The target is a DUF2624 domain-containing protein from Bacillaceae.

Target sequence: MNIIMQQLINQKINSITESEFIQLAHKHGYQVTPAQTKAIFKIIKAQRIDIGNRSQIDQILERLRTETDPYIAGVVDELFEQFQHYLD

Starting minibinder: SDEEKIKIIIEIIDLFTIAIFLLMAIIELAPEAEEDEEAREELEQILSQLAEVAARIISLFKQLQQ

Predicted complex (target, then binder):
Amino acid sequence: MNIIMQQLINQKINSITESEFIQLAHKHGYQVTPAQTKAIFKIIKAQRIDIGNRSQIDQILERLRTETDPYIAGVVDELFEQFQHYLD
Amino acid sequence: SDEEKIKIIIEIIDLFTIAIFLLMAIIELAPEAEEDEEAREELEQILSQLAEVAARIISLFKQLQQ
Repeated sequence: MNIIMQQLINQKINSITESEFIQLAHKHGYQVTPAQTKAIFKIIKAQRIDIGNRSQIDQILERLRTETDPYIAGVVDELFEQFQHYLD
Repeated sequence: SDEEKIKIIIEIIDLFTIAIFLLMAIIELAPEAEEDEEAREELEQILSQLAEVAARIISLFKQLQQ
């Protein structure tokens, strides 16, 4: 994945509204609740997500390992490793 | 065709946006899931959705290589 695609993803993540996200998720067949979306937006607005910022991503993954059991953290780590081949 | 490739790229961007939000939802819900059965069930549902989103993203990247 090139730098232009990273910039488009970052722009979308940081600009999308709650209602736009609910519509986006439903369009692709995923159910998200308003309460879940509100909680996520609170976290996103607290920090500016940059998928190209490796230090930020590593901190997010470390927080996951601390706050959930090792099995769930392991599944997410494996998924992120797969994405790494396409992010670069 | 170029039109098909553009649609695939747009879908990848959409699915990445969804994946990041699902990841954040897992992190936010994880403390509650240790103590609340309903929160645990919700967490497992979100994890399943994230895995499916990831599989779709990978499939779309493979289509772009063709």

Every statement about binding here rests on prediction, with structures and outcomes alike computed rather than measured.

The first mutant carries A25→Y in helix 1 of the binder, where alanine touches only target I40. The swap is predicted to stabilize the complex, and this mutant becomes the running best. Tyrosine keeps the contact with I40 and extends to Q36 and A39 on the same target helix. Its ring probably covers surface that a methyl group cannot reach.

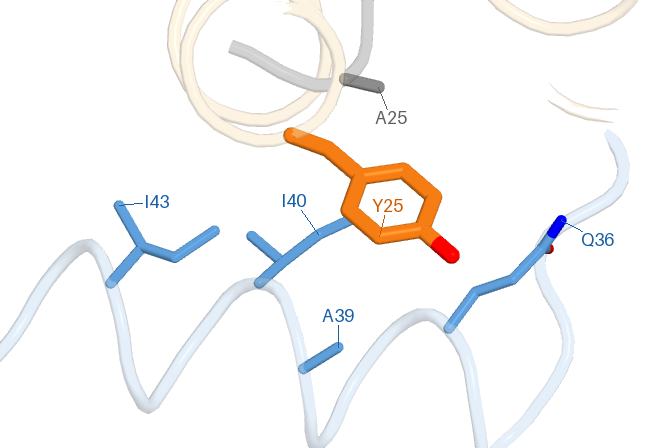
A25→Y beside target Q36, A39, I40 and I43, with the old side chain in gray, the new one in orange and target residues in blue. These views use one predicted model apiece and draw its polar contacts as dashes; the text goes by what most predictions agree on, which may be fewer bonds.

The next mutant combines A33→E + E52→S + F61→I. Binder A33 has no steady partner, E52 lies against target Y30, and F61 meets target M5, Q82, F83 and Y86. The combination likely leaves complex formation unaffected and is not retained. The glutamate at 33 also finds no partner, serine hydrogen-bonds to Y30, and isoleucine keeps all the phenylalanine's neighbours except M5. An aliphatic side chain thus seems adequate at 61, although the swaps could offset one another.

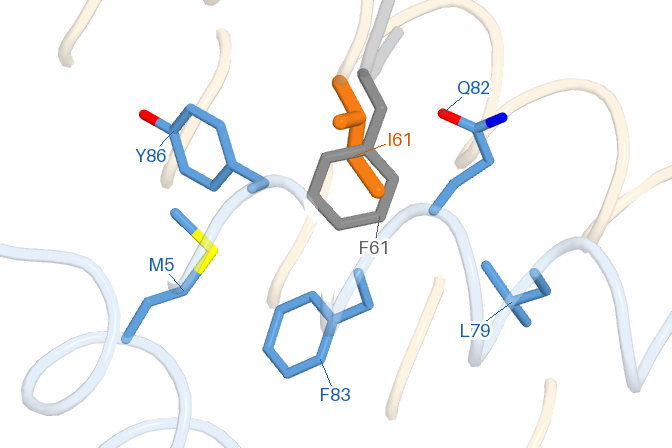
F61→I among target M5, L79, Q82, F83 and Y86.

E28→Y replaces a helix 1 glutamate that rests against target I43. With it, the binder is expected to grip the target about as well as before, so the running best stands. The ring adds a contact with target A39, but binder F16 leaves target I51 and binder Q49 loses its hydrogen bond to the backbone of target Q31. These changes may cancel.

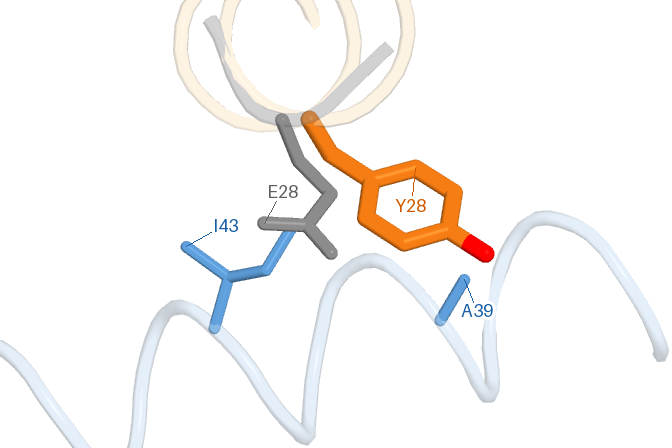
E28→Y next to target A39 and I43.

D14→L + I58→N alters both helices. Binder D14 forms a salt bridge with target K12, hydrogen-bonds to H28 and touches L24, while binder I58 lies along target E78, L79 and Q82. The predicted outcome is a greatly destabilized complex, and the pair is dropped. Leucine retains only the L24 contact, and asparagine merely grazes L79 and Q82. Each swap plausibly mismatches its site, one removing a paired charge and the other a nonpolar contact, but their costs cannot be separated.

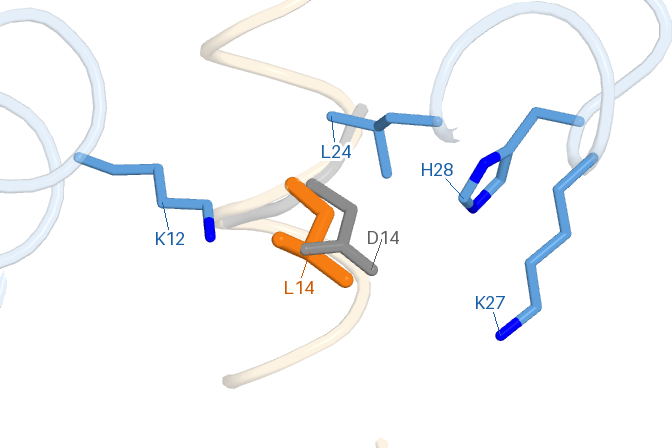
D14→L with target K12, L24, K27 and H28.

Y25→H exchanges the tyrosine spanning target Q36, A39 and I40 for another aromatic residue. The swap likely disfavors complex formation, so tyrosine stays. Histidine reaches Q36 and I40 but not A39, and helix 2 of the binder loses contacts at target Y30 and Q31. The smaller, more polar ring appears to cover this patch less well.

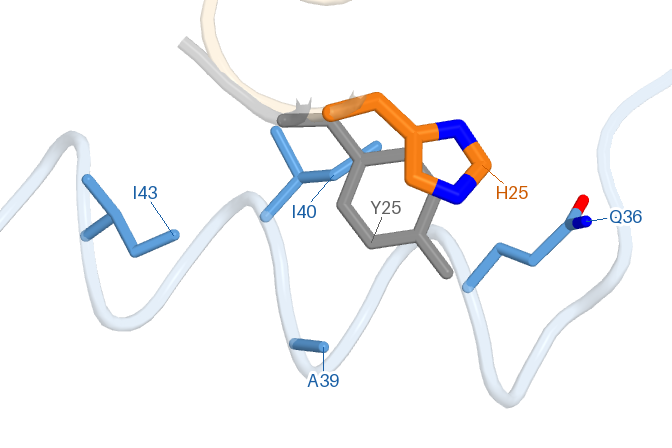
Y25→H beside target Q36, A39, I40 and I43.

In I9→F + T17→F + I58→K, the replaced binder residues touch target M1 and M5 (I9), K12 and L24 (T17), and E78, L79 and Q82 (I58). This binder is predicted to grip the target far worse and is set aside. It cannot be placed reliably on the target, so no new contacts can explain the result. Crowding by the rings and a charge beside target L79 are both possible causes.

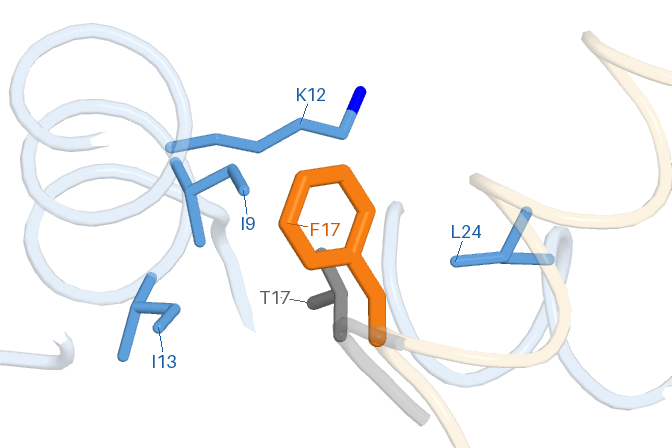
T17→F with target I9, K12, I13 and L24.

V53→A + A55→K changes helix 2, where valine leans on target Y30 and alanine only brushes target V75. The pair stabilizes the modelled complex and joins the running best. Binder A53 still touches Y30 and now hydrogen-bonds to it through the backbone, while K55 lies against V75 and hydrogen-bonds to target Y71. The smaller residue may let Y30 approach the main chain, and lysine offers a nonpolar stem with a polar tip. Neither swap is tested alone.

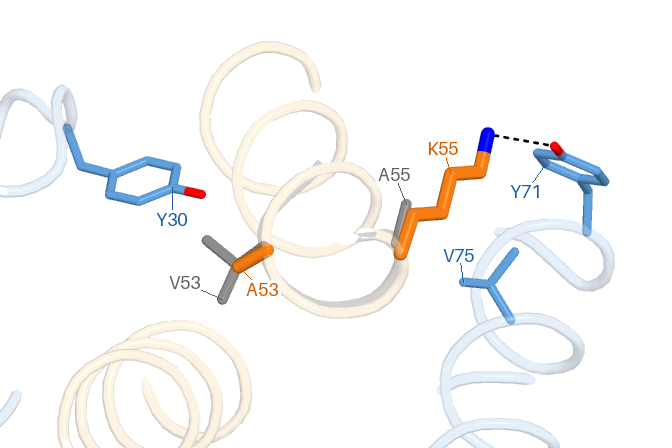
V53→A + A55→K with target Y30, Y71 and V75.

F61→T replaces the ring near the end of helix 2 that contacts target M5, Q82, F83 and Y86. It likely disfavors complex formation and is not kept. Threonine reaches only Y86, and binder F16 slips away from target L79 and F80. Since the earlier mutant with isoleucine here holds its ground, the site seems to need hydrophobic bulk more than aromaticity.

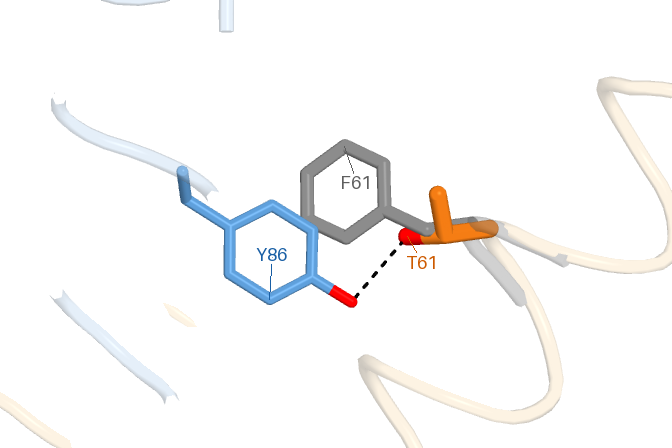
F61→T beside target Y86, with the old binder laid onto the new pose.

I20→L + A54→Y involves an isoleucine touching target I13 and I51 and an alanine facing target L79. The predicted grip on the target weakens, leaving the running best in place. Leucine keeps I13 but trades I51 for I49, and tyrosine finds no partner beyond L79, which binder F16 no longer touches. Altered branching at 20 or added bulk at 54 may disturb the neighbouring packing.

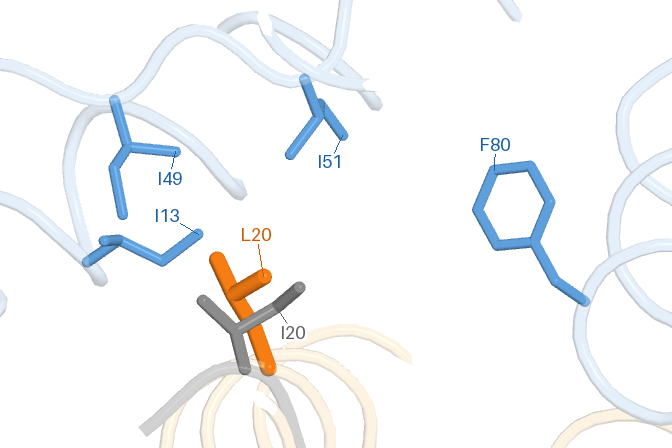
I20→L among target I13, I49, I51 and F80.

I18→W + M24→Y enlarges two helix 1 residues. Binder I18 sits against target L24, A25, H28 and Y30, and binder M24 against target I43, I44, I49 and I60. The computed outcome is a strong destabilization, and both swaps are discarded. The old partners all remain: tryptophan adds target F21, while tyrosine adds target Q47 and a hydrogen bond to Q56. Binder D14, however, no longer nestles against L24 and H28. The rings may be too large for these sites, gaining neighbours at the expense of fit.

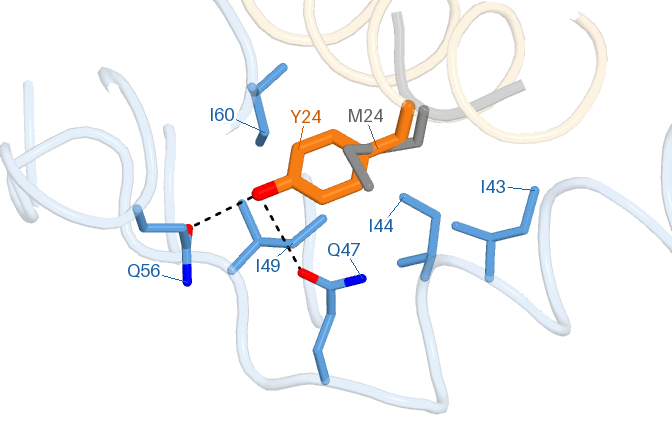
M24→Y with target I43, I44, Q47, I49, Q56 and I60.

In F16→N + E42→L, the original phenylalanine is surrounded by target I9, I51, L79, F80 and F83, and the glutamate hydrogen-bonds to target Q36. Complex formation is likely disfavored, so neither swap is carried forward. Asparagine holds only target I9, and leucine scarcely reaches Q36. Withdrawing a ring from a hydrophobic cluster is a plausible cost, though the lost hydrogen bond may contribute.

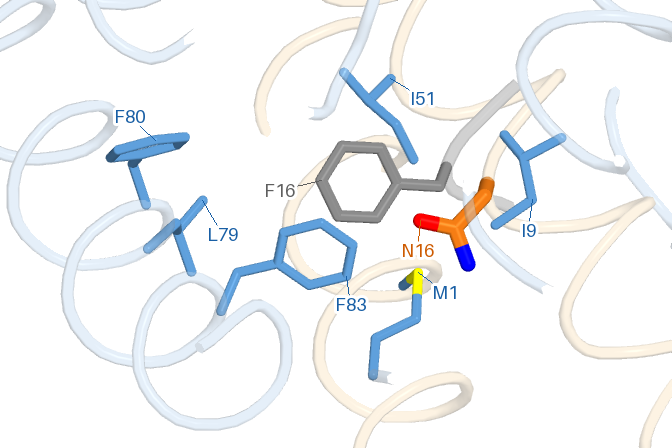
F16→N among target I9, I51, L79, F80 and F83.

L23→D + E52→Y replaces a leucine lying on target I60 and L64 and the glutamate beside target Y30. With these swaps the binder is expected to hold the target much less well, and the running best is unchanged. Tyrosine still meets Y30, but aspartate makes only glancing contact with target I60, L64 and V76, and binder I27 loses L64. A carboxylate on this nonpolar surface is the likelier cause, although it is not isolated.

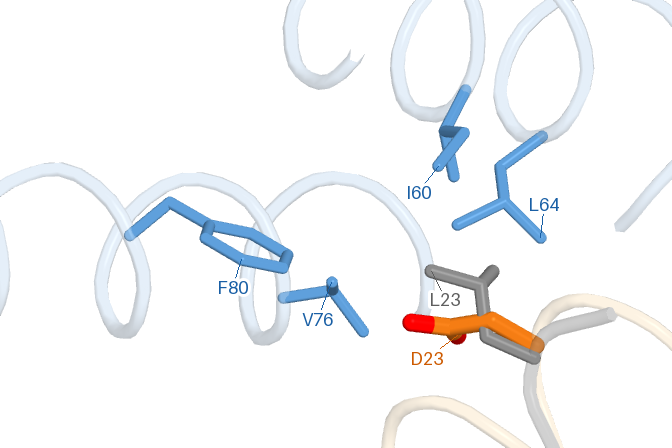
L23→D with target I60, L64, V76 and F80.

The next mutant is F21→M + I26→A + E52→D. Binder F21 fills a pocket formed by target I13, I16, F21, I40, F41 and I44; binder I26 skims target L64 and T68; and E52 adjoins target Y30. Together the swaps are predicted to stabilize the complex, and all enter the running best. Methionine keeps the pocket contacts except I13 and I44, alanine just reaches T68, and aspartate hydrogen-bonds to Y30. Binder D14 also gains a salt bridge with target K27. A flexible pocket residue and the new polar contacts may improve the seating, but no single swap can take the credit.

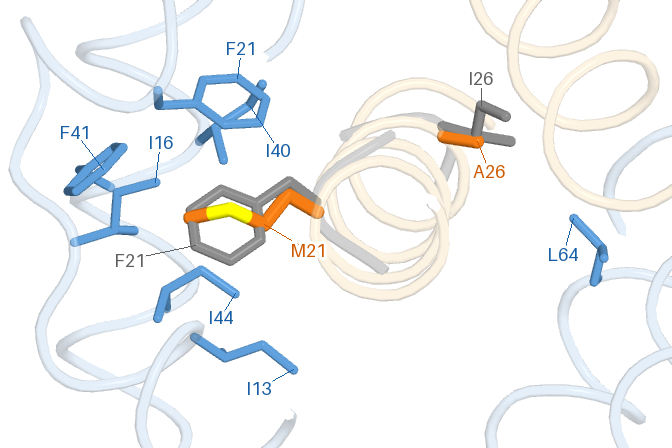
F21→M + I26→A with target I13, I16, F21, I40, F41, I44 and L64.

E28→H + I58→H changes the glutamate on target I43 and the isoleucine along target E78, L79 and Q82. The pair likely disfavors complex formation and is dropped. The histidine at 28 keeps I43, whereas that at 58 hydrogen-bonds to Q82 but gives up E78 and L79. Because position 28 tolerates tyrosine, lost nonpolar contact at 58 is the more probable explanation.

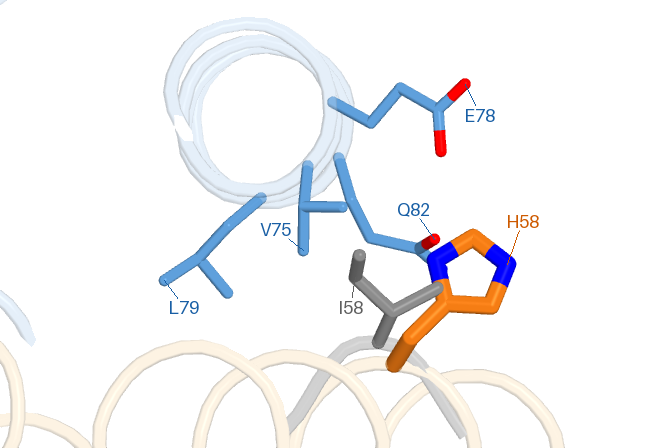
I58→H beside target V75, E78, L79 and Q82.

Y25→Q + D52→I replaces the ring over target Q36, A39 and I40 and the aspartate hydrogen-bonded to target Y30. The modelled binder grips the target worse, so both original residues stay. Glutamine touches only I40, and isoleucine meets Y30 without the hydrogen bond. Reduced coverage at 25 would fit the results with alanine and histidine, though the swap at 52 may share the blame.

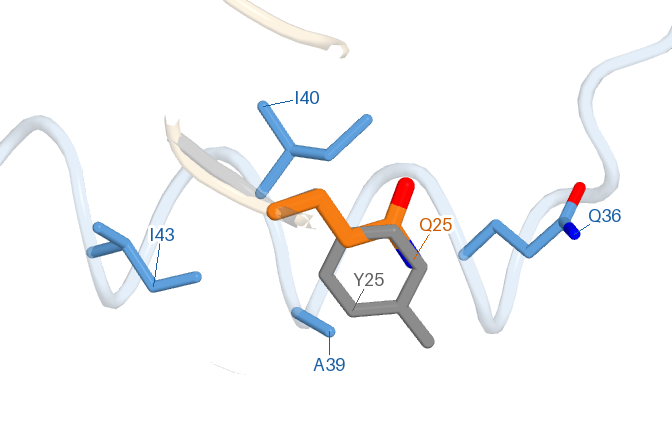
Y25→Q beside target Q36, A39, I40 and I43.

L43→D alters a helix 2 leucine in contact with target T68. The swap destabilizes the predicted complex and is not adopted. Aspartate has no lasting partner, binder E42 loses its hydrogen bond to target Q36, and binder A51 parts from target I72. The leucine's modest nonpolar contact may help hold this stretch of helix in position.

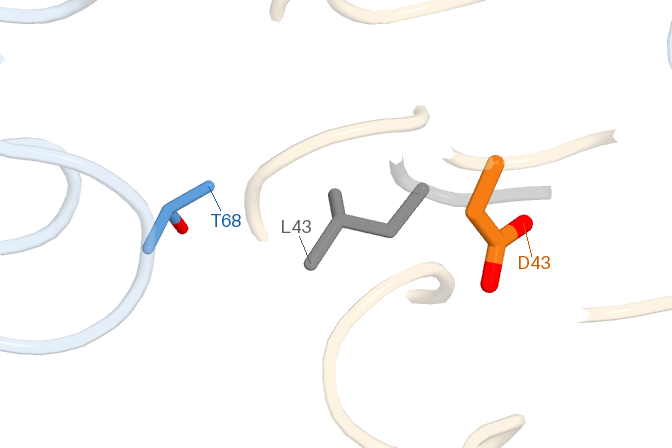
L43→D next to target T68.

M21→W replaces the methionine enclosed by target I16, F21, I40 and F41. It likely leaves complex formation about the same, and methionine is retained. Tryptophan keeps these partners, adds target I44 and hydrogen-bonds to the backbone of target I13. The pocket seems to accept nonpolar side chains of different sizes, though the contacts do not explain why the additions bring no gain.

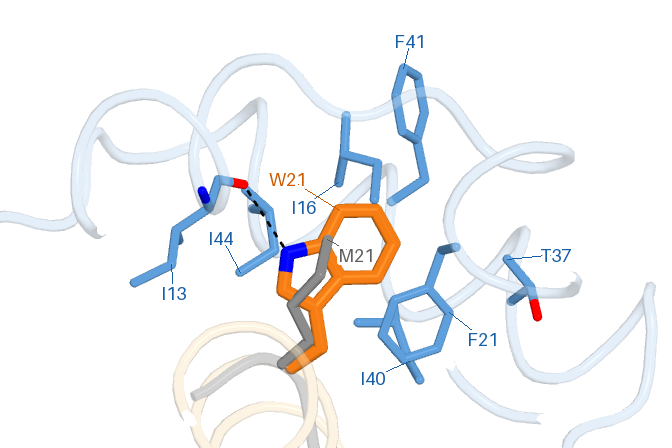
M21→W among target I13, I16, F21, I40, F41 and I44.

The best design overall carries F21→M + A25→Y + I26→A + E52→D + V53→A + A55→K. Its interface is modelled with confidence, and it is predicted to bind far better than the start.

Final sequence: SDEEKIKIIIEIIDLFTIAIMLLMYAIELAPEAEEDEEAREELEQILSQLADAAKRIISLFKQLQQ

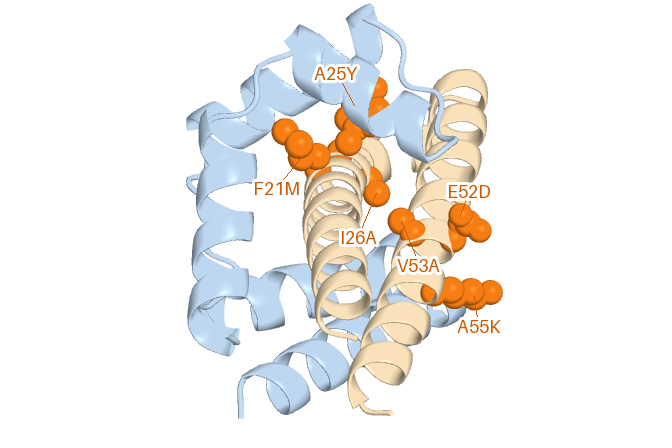
The whole final complex, with the target in pale blue, the binder in pale orange and side chains that differ from the start as orange spheres.

The predictions favor a binder with a fitted hydrophobic face, carried by F16, I18, I20, M21, L23 and M24 on helix 1 and by L43, I58 and F61 on helix 2. Single swaps give the clearest preferences: tyrosine at 25 to span target Q36, A39 and I40, leucine over aspartate at 43, and a sizeable hydrophobic residue at 61. Position 21 accepts methionine or tryptophan, and position 28 glutamate or tyrosine.

Combined swaps suggest, less directly, that polar groups belong where the target offers partners: binder D14 beside target K12, K27 and H28, D52 and a small A53 beside target Y30, and K55 beside target Y71. They also argue against polar or charged residues at binder positions 16, 23 and 58, and against introducing large rings at 9, 17, 18, 24 and 54, even where a ring would touch more of the target.